# Fitting an antibody to the mixed surface of DCN1

A site that mixes hydrophobic side chains with acidic ones poses a chemical problem. Burying the oily groups is favorable, but stripping water from nearby carboxylates is costly unless they find new partners. Our target, Defective in cullin neddylation protein 1 (DCN1) from Yarrowia lipolytica, presents such a surface to an antibody Fv.

All structures and outcomes here are computed by a structural model, so they are plausible but untested by experiment.

Target sequence: MVRSDWRAQEIRRVMTFTGSKEKTARDALEKFDWNVEVAIDHILNTPQVDLSGASKVFDKYRNADSDEIDLDGTIQYITDLGLSLEEPTVLAVAMTAGSPSVGTFTRKPFVEGWAAIGGDTLPAQQKLCRSFAESMTSLNADFQKIYKFTYGFLLQEGQRVLPQETAVDYWRLLLTGKYEHLDKWLSFVTEKYKRNISRDAWNMLYEFMLFQAKDPSLESYDEDGAWPSVIDEYVEFLKE

Starting Fv: VH: QVQLQQSGPRLVRPSQTLSLTCAISGDSVSLNDAAWSWIRQSPSRGLEWLGRTSYRSKWYNKYAVSVESRITVNPDTSRNQFTLQLNSVTPEDTALYYCARLKLATMGGVYFDYWGQGTLVTVSS VL: QSALTQPASVSGSPGQSITISCTGTSSDVGRYNYVHWYQQHPDKAPKVLLYEVSKRPSGVSSRFSGSKSGNTASLTISGLQAEDQADYHCQSWDSSSTYVFGGGTKLTVL

Numbering runs sequentially along each chain, without an antibody numbering scheme. Antibody residues are marked heavy or light, and unmarked residues belong to the target. Each step makes one or more substitutions in the incumbent, the best design so far, and is compared with it.

## 1. Heavy D33S

If we make heavy D33S, do we lose affinity?

Result: No, predicted affinity is kept. The CDR-H1 aspartate only grazes target Q156, and serine only grazes V102. Hydrogen bonding to Q156 passes from heavy N32 to the backbone of heavy S30, and heavy K103 gains a salt bridge with D169. Removing this negative charge is apparently not enough to help, and the starting design remains the incumbent.

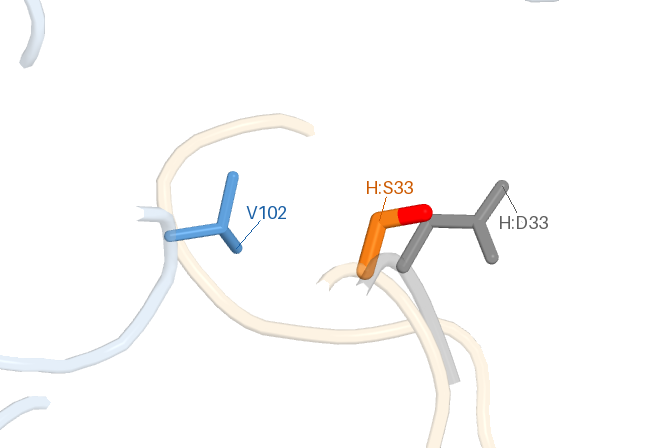
Heavy D33S near target V102, with the old side chain in gray, the new one in orange and the target in blue. Only one of the repeated predictions is pictured each time, with dashes for its possible hydrogen bonds; the text goes by what most predictions agree on, which may be fewer bonds.

## 2. Heavy G108L/light Y34W

Does heavy G108L/light Y34W leave binding unchanged?

Result: No, predicted binding drops sharply. Heavy G108 in CDR-H3 lies at the edge of contact with target L71, I75, L85 and V102. Light Y34 in CDR-L1 rests against I75, T79 and L85, and hydrogen bonds to T79 and the I75 backbone.

The variant cannot be placed reliably on the target, so its contacts are unknown. Leucine may crowd a tight space, and tryptophan lacks the tyrosine hydroxyl, but we cannot separate their effects. Neither is kept.

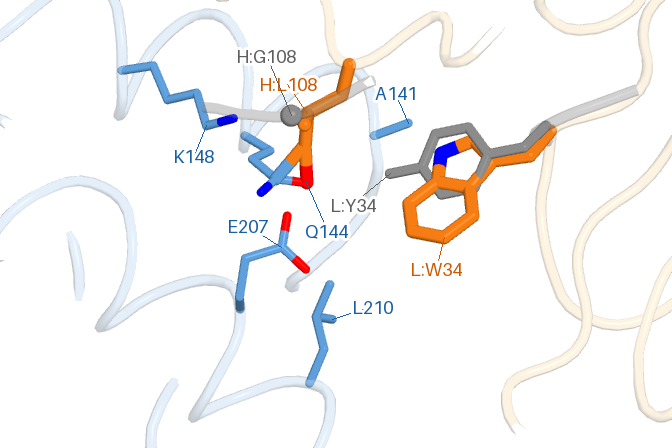
Heavy G108L/light Y34W, with the old binder laid onto the new pose and target A141, Q144, K148, E207 and L210 drawn.

## 3. Heavy D33I/light W93Y

Weaker or stronger: the binder with heavy D33I/light W93Y?

Result: Much stronger, by prediction. Where the aspartate hardly reaches the target, heavy I33 sets a nonpolar side chain against V102 and T166. In CDR-L3, light W93 lies against D72, I75 and Q76. Its replacement keeps the I75 contact and hydrogen bonds to D72 and Q76, a plausible match of ring and hydroxyl to a partly polar helix.

Elsewhere, heavy K103 gains a salt bridge with D169, while heavy Y55 loses its hydrogen bond to E157. The credit belongs to the pair, and both substitutions enter the incumbent.

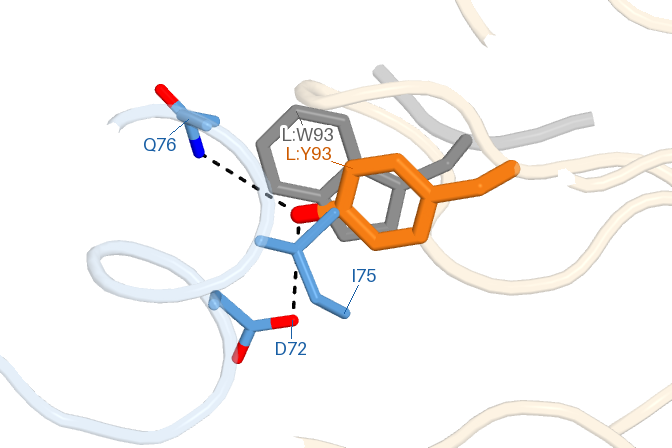
Light W93Y with target D72, I75 and Q76.

## 4. Heavy G109M

Does heavy G109M reduce binding to the target?

Result: Yes, it reduces modelled binding. This CDR-H3 glycine skims target I75 and L85, whereas methionine presses against L71 and I75. However, heavy R52 loses its own contact with L71, and heavy Y60 its hydrogen bond to E68. The added bulk may unsettle neighbors that already fit, so glycine stays.

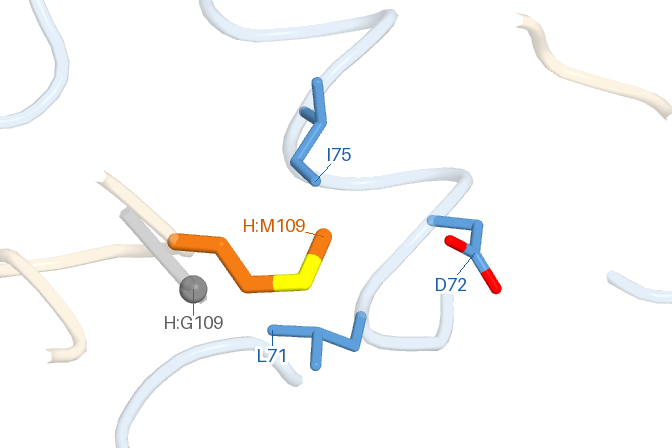
Heavy G109M with target L71, D72 and I75.

## 5. Heavy L31T

If we make heavy L31T, do we lose affinity?

Result: No, computed affinity is about the same. Leucine and threonine at this CDR-H1 position both only brush target Q156. Light Y93 gains contact with D72, among other shifts, but the heavy N32 backbone loses its hydrogen bond to Q156. These changes may cancel, and the incumbent stands.

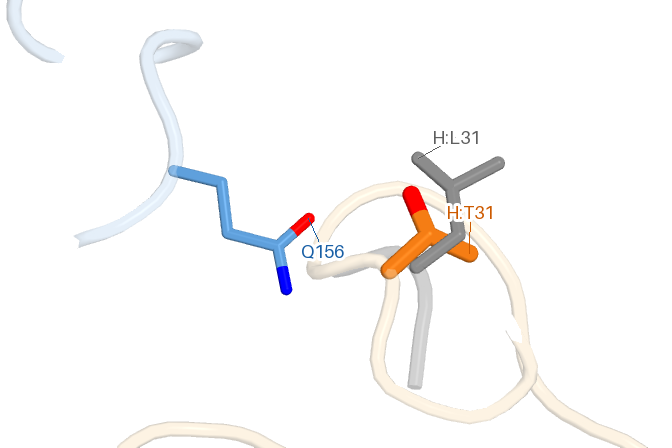
Heavy L31T beside target Q156.

## 6. Heavy L31S

Does heavy L31S leave binding unchanged?

Result: No, predicted binding goes up slightly. Serine is as marginal a partner for target Q156 as leucine, so its direct contacts do not explain the gain. Farther away, light Y32 settles against Q76 and light Y93 against D72. Unlike threonine, serine does not cost the heavy N32 backbone its hydrogen bond, which may account for the small difference. We carry it forward.

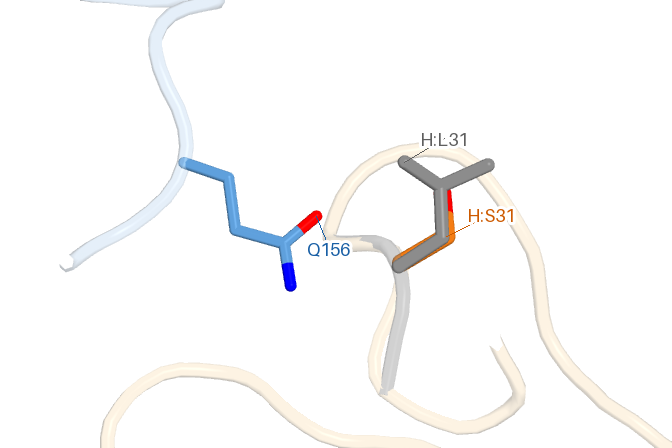
Heavy L31S beside target Q156.

## 7. Heavy R56I

Weaker or stronger: the binder with heavy R56I?

Result: Neither, in the model. The CDR-H2 arginine touches target L71 and hydrogen bonds to T104. Isoleucine gives up that bond but fits against L71, G103 and T104. Packing seems able to stand in for the polar contact, suggesting that the positive charge is dispensable. With no clear gain, arginine stays.

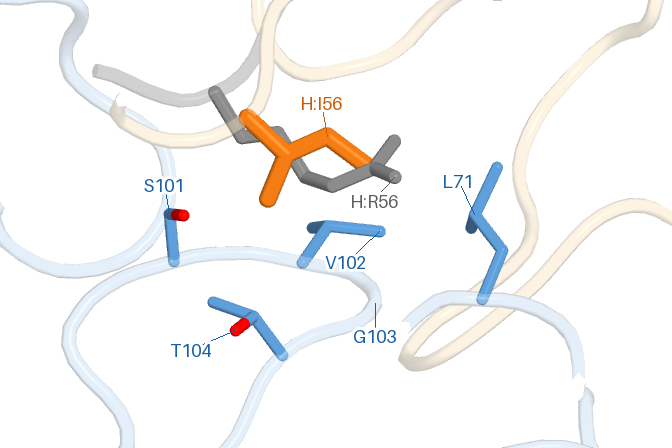
Heavy R56I with target L71, S101, V102, G103 and T104.

## 8. Heavy S54E

Does heavy S54E reduce binding to the target?

Result: No, binding is expected to hold. This CDR-H2 serine has no consistent target contact, and glutamate only just reaches L71, whose hydrocarbon side chain offers a carboxylate little. Light Y32 loses contact with I75 and Q76 at no evident cost. The incumbent is unchanged.

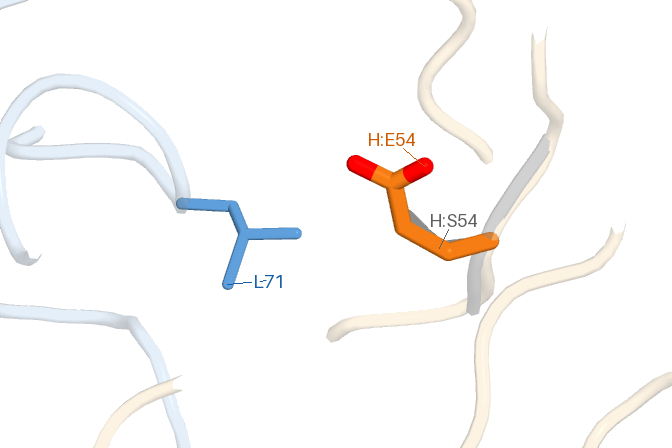
Heavy S54E near target L71.

## 9. Heavy S54Y

If we make heavy S54Y, do we lose affinity?

Result: No, we gain predicted affinity. Tyrosine spans the gap that serine leaves, lying against target L71 and hydrogen bonding to its backbone. A ring tipped with a hydroxyl suits both the nonpolar and polar parts of that residue, which may be why it helps where glutamate does not. Light Y32 loses its I75 contact, but heavy Y54 joins the incumbent.

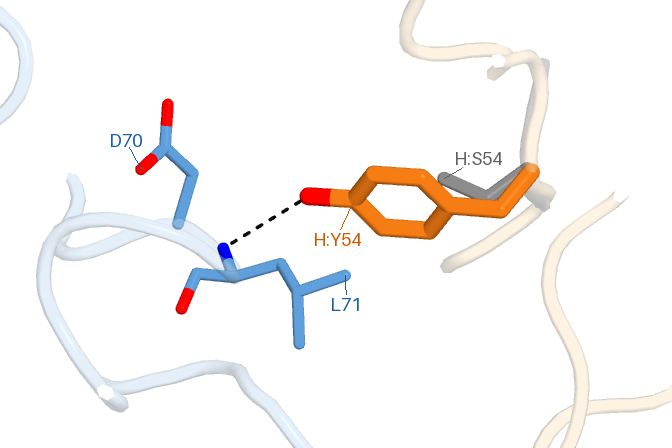
Heavy S54Y with target D70 and L71.

## 10. Heavy A105L

Does heavy A105L leave binding unchanged?

Result: Yes, modelled binding is essentially unchanged. The backbone of this CDR-H3 alanine hydrogen bonds to target Y170. Leucine exchanges that bond for packing against E86 and Y170. Heavy M107 gains contact with A94, S99 and G103, while CDR-H1 loses hydrogen bonds to Q156 and the L155 backbone. The trade looks even, and leucine is not adopted.

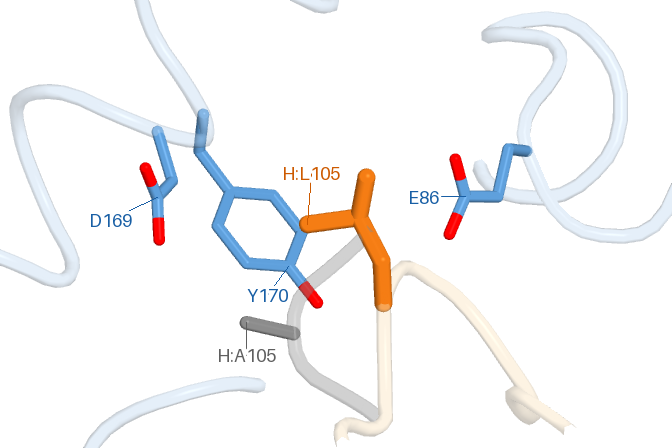
Heavy A105L with target E86, D169 and Y170.

## 11. Heavy R56W

Weaker or stronger: the binder with heavy R56W?

Result: Far weaker, by prediction. In the current incumbent, heavy R56 hydrogen bonds to the backbone of target V102. Tryptophan instead lies against P100, S101 and T104. CDR-H1 contacts also rearrange: heavy S31 gains a backbone hydrogen bond to Q156, but heavy S30 loses its bonding to Q156 and heavy N32 to L154. Since isoleucine is tolerated here, the large, rigid ring is a likelier cause than the lost charge. We keep arginine.

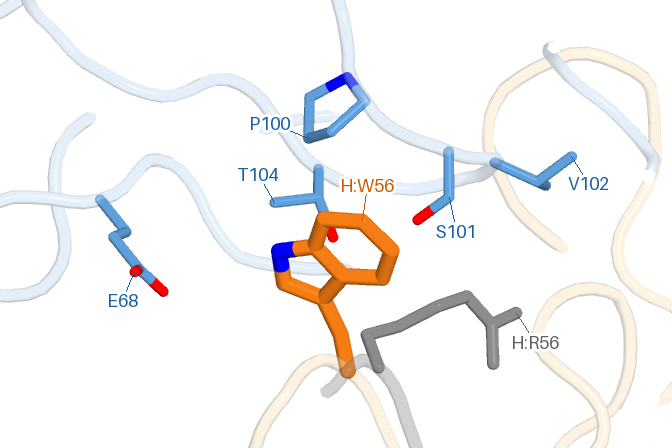
Heavy R56W with target E68, P100, S101, V102 and T104.

## 12. Heavy A105I

Does heavy A105I reduce binding to the target?

Result: No, it increases computed binding. Isoleucine loses the backbone hydrogen bond that alanine makes to target Y170 and leans on E86. Heavy M107 gains contact with G103, and light Y32 regains I75. Light E52 trades a hydrogen bond to S84 for one to the L85 backbone, while light Y34 loses its bond to T79.

Leucine also reaches E86, so that contact alone cannot explain the gain. Isoleucine branches closer to the backbone and may hold the loop in a more suitable shape. It enters the incumbent.

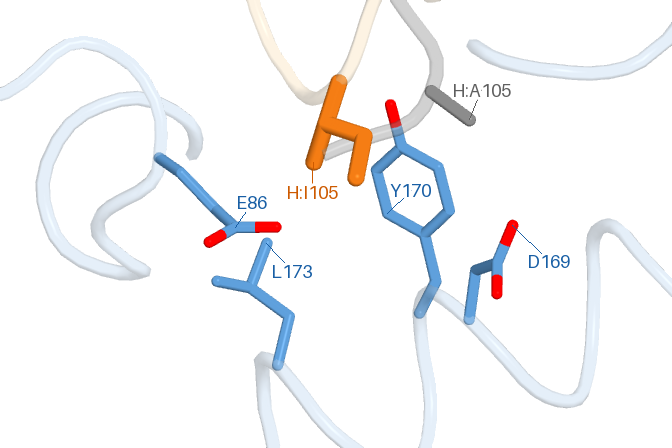
Heavy A105I with target E86, D169, Y170 and L173.

## 13. Light S95N

If we make light S95N, do we lose affinity?

Result: No, predicted affinity is kept. The CDR-L3 serine grazes target Q76, and the longer asparagine makes fuller contact without adding a hydrogen bond. Simply bringing these polar side chains together appears to earn little, so serine stays.

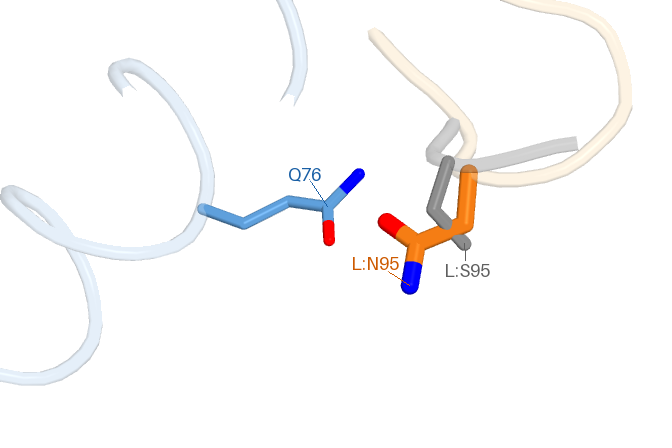
Light S95N beside target Q76.

## 14. Light E52F

Does light E52F leave binding unchanged?

Result: Yes, modelled binding is about the same. The CDR-L2 glutamate touches target L85 and hydrogen bonds to the backbone of L85 and E86, but sits near the negative charge of E86. Phenylalanine rests against both residues, removing the repulsion along with the hydrogen bonds. Heavy M107 also loses its backbone bond to G103. Gains and losses plausibly balance, and the incumbent stands.

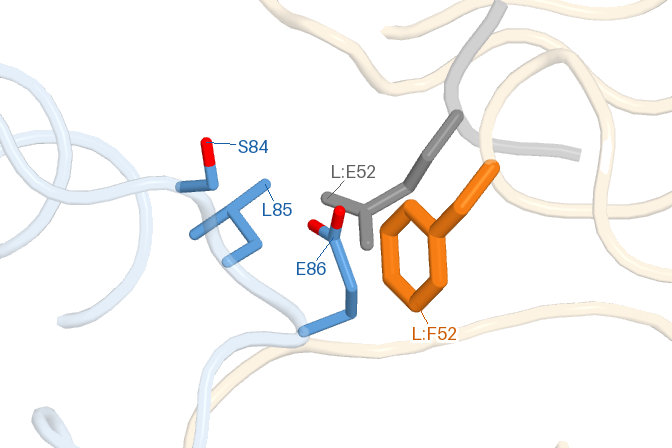
Light E52F with target S84, L85 and E86.

## What this target wants from a binder

The best design carries heavy L31S/D33I/S54Y/A105I and light W93Y, and is predicted to bind far better than the start, with a confidently modelled interface.

Final Fv: VH: QVQLQQSGPRLVRPSQTLSLTCAISGDSVSSNIAAWSWIRQSPSRGLEWLGRTYYRSKWYNKYAVSVESRITVNPDTSRNQFTLQLNSVTPEDTALYYCARLKLITMGGVYFDYWGQGTLVTVSS VL: QSALTQPASVSGSPGQSITISCTGTSSDVGRYNYVHWYQQHPDKAPKVLLYEVSKRPSGVSSRFSGSKSGNTASLTISGLQAEDQADYHCQSYDSSSTYVFGGGTKLTVL

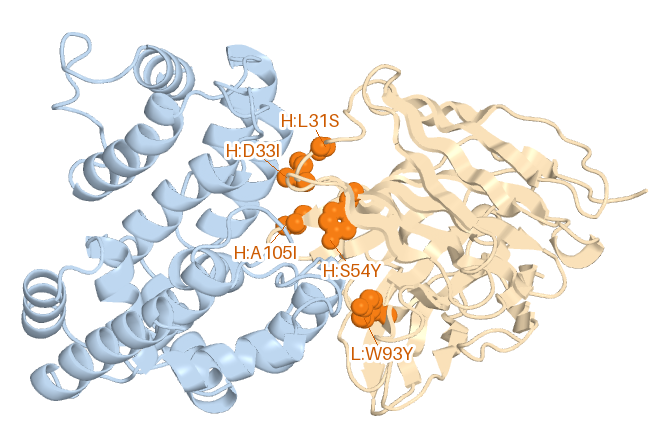
The whole final complex, with the target in pale blue, the binder in pale orange and side chains that differ from the start as orange spheres.

The predictions favor a largely hydrophobic CDR-H3 center with polar partners around it. Heavy L104, T106 and M107 together cover target L71, V90, L91, V102, F105 and F153. Salt bridges join heavy R52 and K62 to D72, light R31 to D80, and light K55 to E86. None of these antibody positions is varied, so their importance is inferred from contacts.

Among the substitutions, the predictions favor tyrosine at heavy 54, where it both packs and hydrogen bonds, and isoleucine over alanine or leucine at heavy 105. They also favor isoleucine at heavy 33 together with tyrosine at light 93 and, slightly, a small serine at heavy 31.

They disfavor tryptophan at heavy 56, methionine in place of heavy G109, and the heavy G108L/light Y34W combination. Extra bulk seems to pay only where its shape and chemistry suit the space available.